The target was a bacterial glycosyl transferase.

Target sequence: MAFVEAQAQQRYRPRPPVPEPARPRLSIVIPTWNGGHKLSATLTHLRDFRARLDFSSEIVVVDDCSERSTQRIAIAFAENNDSTVVLRNETNRGKGHAVARGMLHASGDYRIFVDSDLAYPSCQINKLLLALEAGSDLAIACRVLPESRYVMSPTFFHYLYTRHLMSRLFNLLSQQILLPGILDTQAGLKGFTARAAEIVFSRQTLCGFGFDLECLFIARLHGLKIEQVPVDFYYSDEPSTISFARHGAGMLMDLLRVRLNGARGIYA

Starting nanobody, numbered sequentially along the chain: QVQLQESGGGLVQAGGSLRLSCAASGSISGNDSMTWYRQAPGKQREWVATMNRNGVEFYASSVEGRFTLSRDNAKNTVYLQMNSLKPEDTAVYYCNLVYRGREYWGQGTQVTVSS

Here is the predicted structure of the unmutated complex.
């Protein structure tokens, strides 16, 4: 095994081999940055979800250089729950980087990433898994399908109307430029077969929130079958309108960057 | 506890080759993932290559075709063969192992490619 053969002091003596853990059927990848108690709640729900599965699973938490309280939550969870690992970035690298790192580490036959913000009940994971088991290469949550359900606070009515309209306009542009037929590119719940994850995340270049566009575009270029799955979802925290507008501008730049990268053959 | 030690770095002219080694101490299985990262001066650490638990190898597009992973389970060592080196490959290279739910990092080995 990896040895200290060139070690100046001495060669360490390896301990007897430990039996290898079973290869999981499902890997759940959770990117987190300063998630705090939301991460704790997400992990608890996923632990309970995993306990009901009749097949093996693992959890991969990718801590994108969170403050100490979030870091402690992740570490404590991994120490108290089997088949759980925490990967920690030394600096904040962005959600796309964290997802890619987790997906490349994961060893499951099916790999699903989920945001640590409680937006999706854990049972929605089963919907994605069923689509993947039925032959799709990707299964992505699609919040705009007629069967999808969401909960919205009345106090945000005007705020959410403007955001919904802008999101619809962005998606129309995305469909025209990159991803015809994909109705929701940004949902924080997406699943992949092992092969699809390996193809997509080994080619990913975007580290931030635009990575969703890039991943779907790479999948399309490689002929992977993308299933859009209706989901139940919640909004737990609402960002400001200014923050949403700034993310929208960055998303437009990422849209164009992905199109250019595709034209230049970067994703081949 | 597992400790990782990288070696094999050094100075090489463009077009040359180096082989990096990452030796693990302690009791480990050969099936956990091993990853190489690199960090150039003034830049963030970036992913280079992974050998996953299934033995499947993945490479960043910037190094694909030039770098090759291999593993010697008897020595608990993973190798990164780096061919056709370019000045932009100059960086400190870090080995990362995830074993039994814990992440381990080596101290890094310097690779310098002169033009």
């Amino acid at each position: 095994m990896a040895f200290v053969e060139a070690q100046a002091q001495q060669r360490y003596r390896p301990r007897p081999p430990v039996p290898e853990p079973a290869r999981p059927r499902l890997s759940i990848v959770i990117p987190t940055w300063n998630g705090g108690h939301k991460l704790s709640a997400t992990l608890t729900h996923l632990r309970d979800f995993r306990a009901r599965l009749d097949f093996s699973s693992e959890i991969v938490v990718v801590d994108d250089c969170s403050e100490r309280s979030t870091q402690r939550i992740a570490i404590a969870f991994a120490e108290n729950n089997d088949s759980t690992v925490v990967l920690r970035n030394e600096t904040n690298r962005g959600k796309g980087h964290a997802v890619a790192r987790g997906m490349l580490h994961a060893s499951g036959d099916y790999r699903i990433f989920v945001d640590s913000d409680l937006a999706y009940p854990s049972c929605q994971i089963n919907k994605l898994l069923l689509a993947l088991e039925a032959g799709s290469d990707l299964a992505i949550a699609c919040r705009v399908l007629p069967e999808s359900r969401y909960v919205m606070s009345p106090t945000f009515f005007h705020y959410l109307y403007t955001r919904h309209l802008m999101s619809r306009l962005f998606n129309l542009l995305s469909q025209q430029i990159l991803l015809p037929g994909i109705l929701d590119t940004q949902a924080g719940l997406k699943g992949f077969t092992a092969r699809a994850a390996e193809i997509v995340f080994s080619r990913q270049t975007l580290c931030g929130f635009g990575f969703d566009l890039e991943c779907l575009f790479i999948a399309r270029l490689h002929g992977l079958k993308i299933e859009q799955v209706p989901v139940d979802f919640y909004y737990s925290d609402e960002p400001s309108t200014i923050s949403f507008a700034r993310h929208g501008a960055g998303m437009l730049m990422d849209l164009l960057r992905v199109r250019l990268n595709g034209a230049r053959g970067i994703y081949a | 506890q597992v400790q990782l030690q990288e070696s094999g770095g050094g100075l090489v002219q463009a077009g040359g080759s180096l082989r990096l080694s990452c030796a693990a101490s302690g009791s480990i299985s050969g099936n956990d993932s091993m990853t190489w990262y690199r960090q150039a001066p003034g830049k963030q650490r970036e992913w280079v290559a992974t050998m996953n638990r299934n033995g499947v190898e993945f490479y960043a597009s910037s190094v694909e075709g030039r770098f090759t992973l291999s593993r010697d389970n008897a020595k608990n060592t993973v190798y990164l063969q780096m061919n056709s080196l370019k000045p932009e490959d100059t960086a400190v290279y870090y080995c990362n192992l995830v074993y039994r739910g814990r992440e381990y990092w080596g101290q890094g080995t310097q690779v310098t490619v002169s033009s």

All structures and binding outcomes here were computational predictions, and none was measured.

The first design, S27->Q/G101->A, was flagged as probably a looser binder than the parent sequence, meaning the best design so far. Binder S27 in CDR1 had made no lasting target contact, while G101 in CDR3 had grazed target strand residues T84, V85 and V86. The variant could not be placed reliably. A methyl group may have crowded the strand, but the two replacements were not separated, and neither was kept.

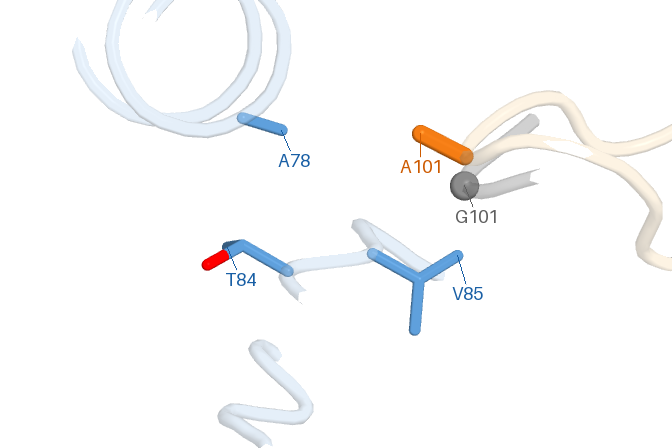
G101->A near target A78, T84 and V85, with the old side chain in gray, the new one in orange and target residues in blue. The close-ups each come from a single predicted structure, whose polar contacts are dashed; the text goes by what most predictions agree on, which may be fewer bonds.

N54->A in CDR2 seemed strongly unfavorable to predicted binding. The binder's asparagine had rested against target loop residue R23, and with alanine no dependable pose emerged. That modest contact did not readily explain so large a loss. The parent sequence stayed as it was.

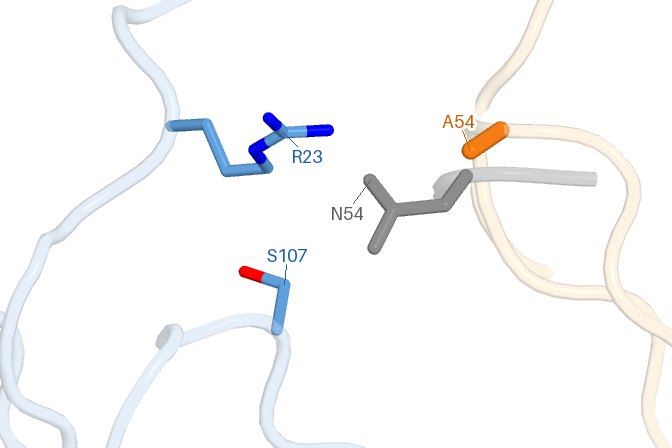
N54->A laid onto the parent's pose, beside target R23 and S107.

With V56->S/F58->T, predicted affinity improved greatly. Both binder positions lay in CDR2, facing target helix residue E198. S56 only brushed it, as valine had, and T58 lay against it in place of phenylalanine. Elsewhere, binder G101 gained a backbone-to-backbone hydrogen bond with target V86, while binder R53 lost its hydrogen bond to target S107. Small hydroxyl side chains plausibly suited the acidic neighbor better than hydrophobic ones, although neither replacement could be credited alone. This design became the parent sequence.

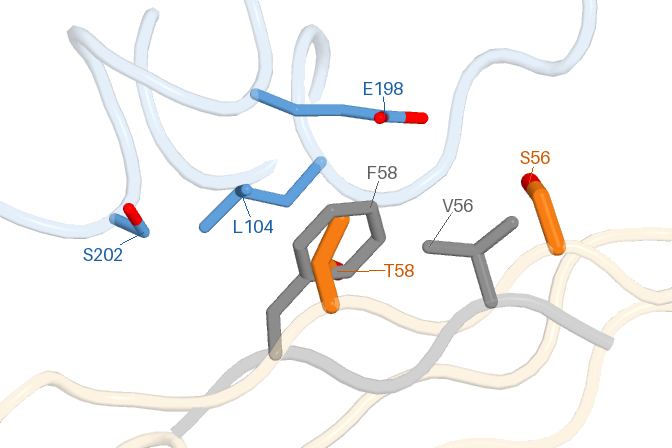
V56->S/F58->T with target L104, E198 and S202.

S33->L in CDR1 was flagged as probably binding far more loosely and was dropped. In the parent sequence, binder S33 just reached target helix residue H105. The leucine variant had no reliable pose, suggesting that the space beside the histidine was too small for it.

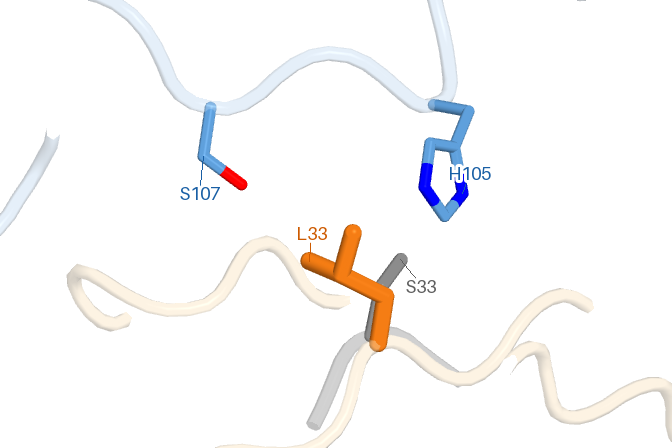
S33->L laid onto the parent's pose, near target H105 and S107.

It seemed that V98->H in CDR3 was very unfavorable to modelled binding, so valine stayed. Binder V98 had nestled against target V85 and H105, between a strand and a helix. Histidine left the binding position uncertain, perhaps because a larger polar ring fitted poorly where a compact hydrophobic group had been.

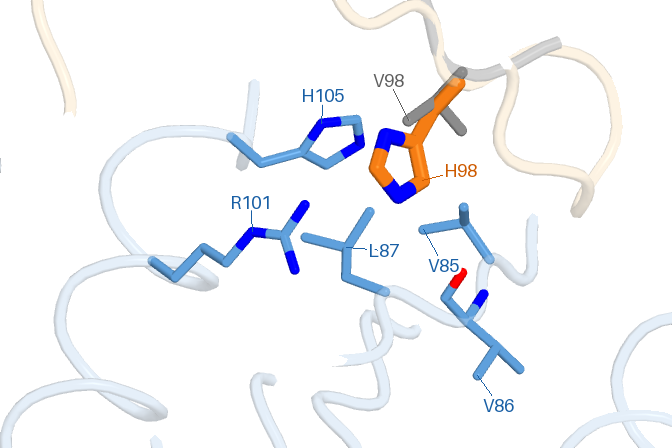
V98->H laid onto the parent's pose, among target V85, V86, L87, R101 and H105.

For E103->Q in CDR3, predicted affinity fell sharply. Binder E103 had lain against target L87, hydrogen-bonded to the backbone of R88 and formed a salt bridge with target R101. The glutamine variant could not be positioned with confidence. Because glutamine keeps nearly the same shape without the charge, the salt bridge was the likely loss that mattered. Glutamate was retained.

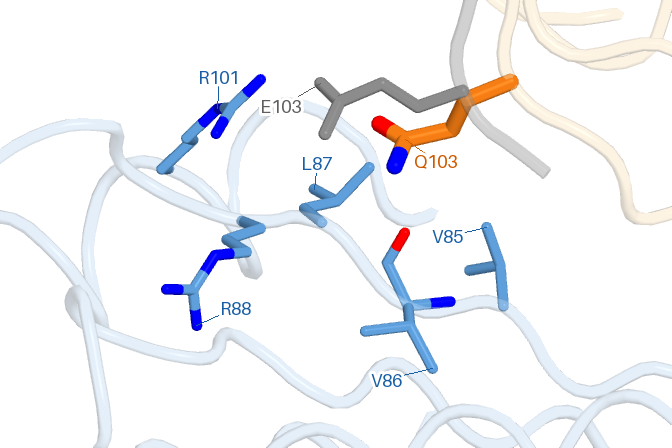
E103->Q laid onto the parent's pose, with target V85, V86, L87, R88 and R101.

G101->L was flagged as probably much weaker in binding and was discarded. The binder's glycine had been pairing its backbone with that of target V86, and leucine gave no trustworthy pose. Such pairing needs a close approach, which a side chain could obstruct. Glycine can also adopt backbone angles that other residues resist. Either explanation would fit the earlier design containing alanine here.

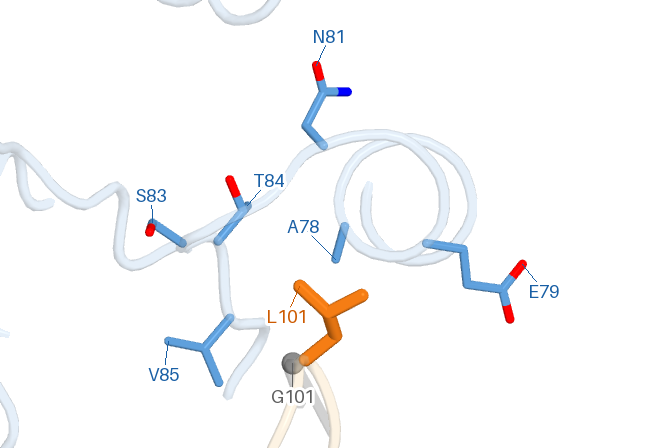
G101->L laid onto the parent's pose, near target A78, E79, N81, S83, T84 and V85.

R53->N in CDR2 appeared highly unfavorable to predicted binding. Binder R53 had formed a salt bridge with target strand residue E58, and the variant found no settled placement. Asparagine presumably lacked both the reach and the positive charge for that pairing. Arginine remained.

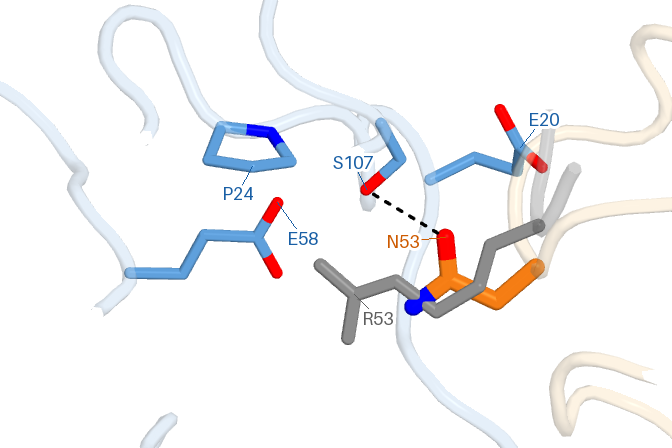
R53->N with target E20, P24, E58 and S107.

With R53->H/T58->K, computed affinity worsened greatly, and the pair was rejected. The parent sequence had used binder R53 for the salt bridge to target E58, and binder T58 for contact with target E198. The variant's pose was uncertain. Histidine is shorter than arginine and mostly neutral, so losing the bridge could have been enough. Whether lysine suited E198 could not be judged separately.

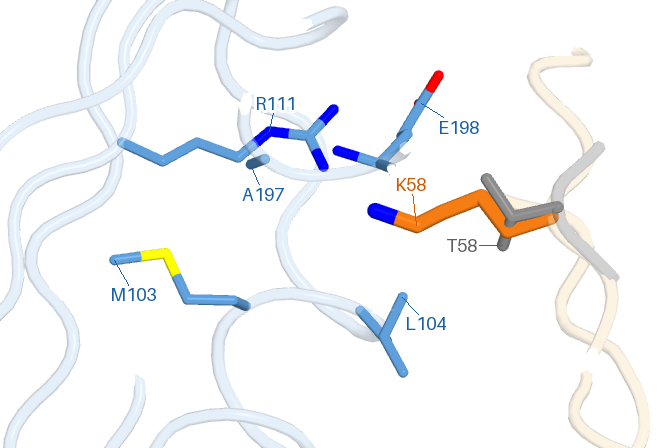
T58->K, from the R53->H/T58->K design, laid onto the parent's pose near target M103, L104, R111, A197 and E198.

N52->A/N96->D was flagged as probably a far looser binder and was not kept. Binder N52 in CDR2 had lightly touched target L104 through S107, R111 and E198, while binder N96 in CDR3 had skimmed target R101. No convincing pose was obtained. These faint contacts explained little, although either asparagine might have helped to hold its own loop in shape.

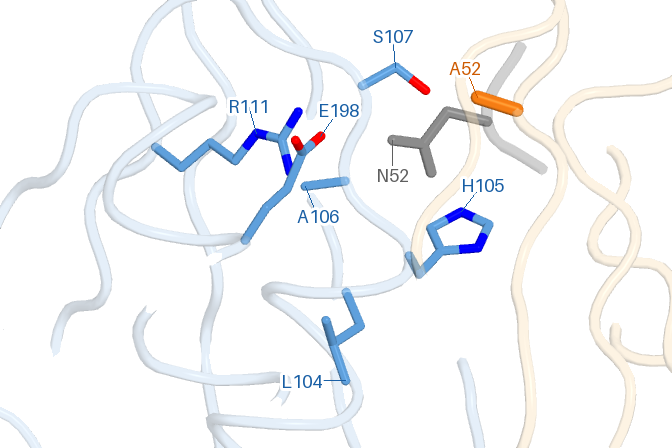
N52->A, from the N52->A/N96->D design, laid onto the parent's pose with target L104, H105, A106, S107, R111 and E198.

It seemed that S33->T was favorable to predicted binding. Where the binder's serine had only grazed target H105, threonine packed against it, and binder S56 also gained a hydrogen bond to target E198. Set beside the leucine result, this suggested a small gap with room for an extra methyl group but little more. The design became the new parent sequence.

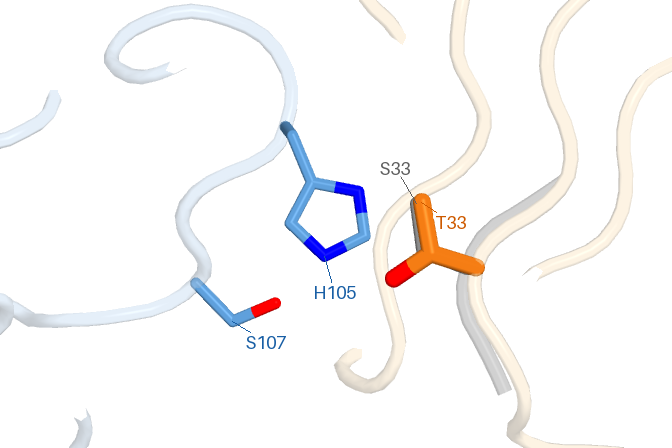
S33->T beside target H105 and S107.

When N54->A was made in this parent sequence, predicted affinity improved, and the replacement was carried forward. Binder N54 had by then been lying against target R23 and hydrogen-bonding to the backbone of target S107. Alanine kept the R23 contact and gave up the bond, while binder N52 came to rest on S107.

The same replacement had fared much worse before S56, T58 and T33 were present. Its effect therefore depended on the surrounding sequence. Perhaps those residues steadied the interface enough for CDR2 to benefit from a smaller side chain.

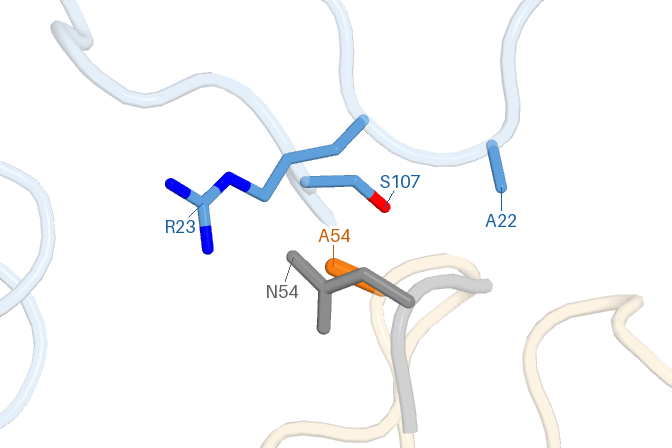
N54->A with target A22, R23 and S107.

T58->G/N96->G was flagged as probably binding much more loosely and was set aside. Binder T58 had sat against target E198, and binder N96 had been at the fringe of target R101. The variant had no dependable pose. Glycine removes side-chain packing and makes the backbone more flexible, either of which might have hurt, but the loss could not be assigned to one position.

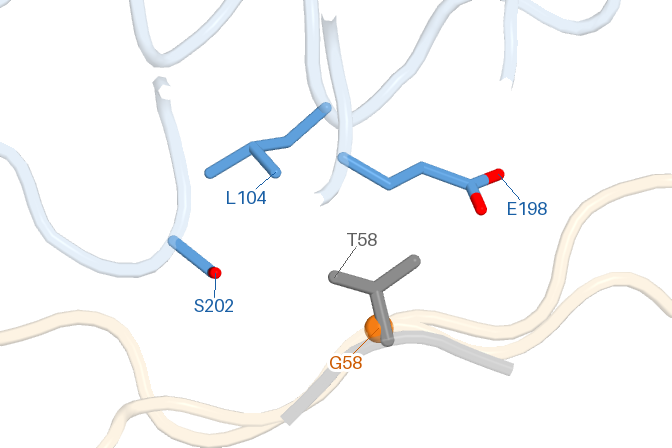
T58->G, from the T58->G/N96->G design, laid onto the parent's pose near target L104, E198 and S202.

N52->H/R102->E seemed strongly unfavorable to modelled binding and was also dropped. Binder N52 had been hydrogen-bonding to the backbone of target A106 and resting on S107, whereas R102 in CDR3 had no persistent target contact. The variant could not be placed with confidence. A histidine ring may have disturbed the fit against the target loop, though the charge reversal at 102 could also have contributed.

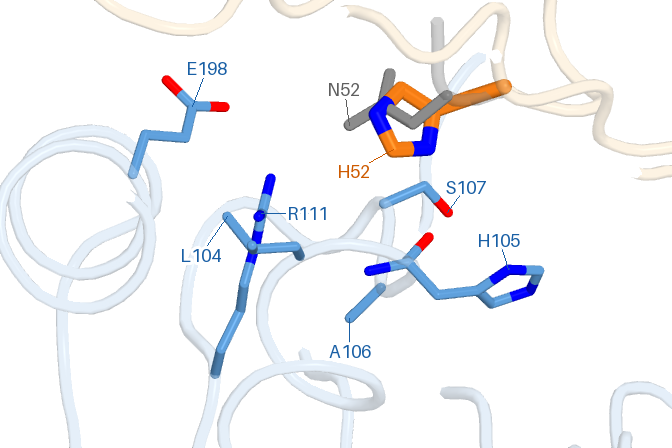
N52->H, from the N52->H/R102->E design, with target L104, H105, A106, S107, R111 and E198.

For T50->N in CDR2, predicted affinity worsened. The binder's threonine had only brushed target L104, and asparagine formed a hydrogen bond to that residue's backbone. However, binder framework residue Q44 lost its hydrogen bond to target R93. The new bond may have shifted the nanobody at the expense of contacts elsewhere, so a local gain need not help the whole interface. Threonine was kept.

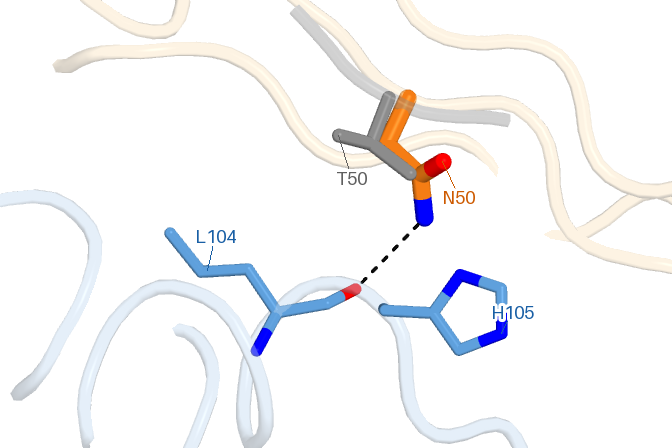
T50->N beside target L104 and H105.

G30->S in CDR1 was flagged as probably indistinguishable in binding from the parent sequence. Neither glycine nor serine made a lasting target contact, consistent with a position outside the interface. The parent sequence was left unchanged.

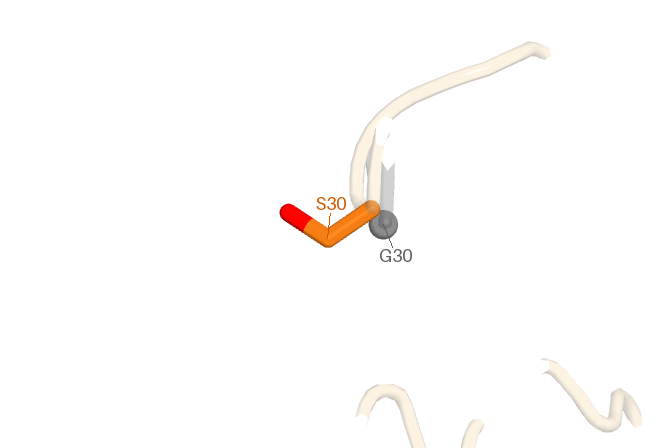
G30->S, with no target residue close enough to be drawn.

The best design overall carried S33->T/N54->A/V56->S/F58->T. It had a confidently modelled interface and was predicted to bind far better than the starting nanobody.

Final sequence: QVQLQESGGGLVQAGGSLRLSCAASGSISGNDTMTWYRQAPGKQREWVATMNRAGSETYASSVEGRFTLSRDNAKNTVYLQMNSLKPEDTAVYYCNLVYRGREYWGQGTQVTVSS

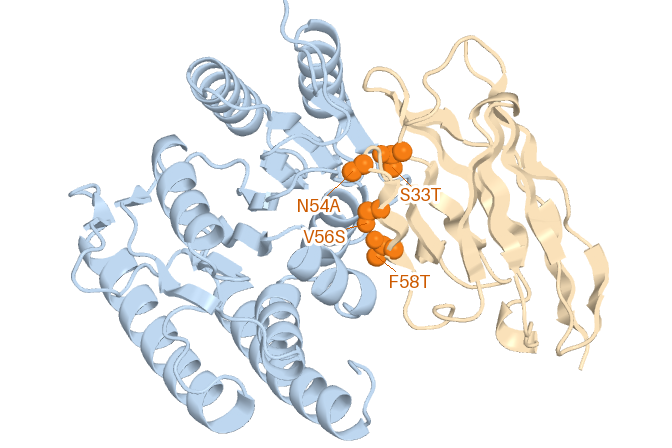
The final complex, with the target in pale blue, the binder in pale orange and side chains that differ from the start as orange spheres.

Taken together, the predictions favored a binder with complementary charges at key sites: E103 against target R101, and a long, positive R53 against target E58. Along the target strand, they favored a compact hydrophobic V98 against V85 and nearby H105, and glycine at 101 pairing with the backbone of V86.

Small side chains were preferred at several other sites. These were threonine at binder position 33 against target H105, the hydroxyl-bearing pair S56 and T58 facing target E198 and, only with those in place, alanine at 54 against target R23. Binder N52 supplied a polar fit to target A106 and S107.

The framework also carried part of the modelled interface, though it was never varied. Binder Y37 hydrogen-bonded to target R101, Q44 and R45 engaged target R93, R45 formed a salt bridge with target E90, and W47 lay against target L104 and S202.

The predictions argued against bulky side chains at binder positions 33, 98 and 101, against removing the charge at 53 or 103, and against asparagine at 50 despite its new hydrogen bond. Designs that altered N52 or N96 also fared poorly, although these positions were changed only in pairs of replacements.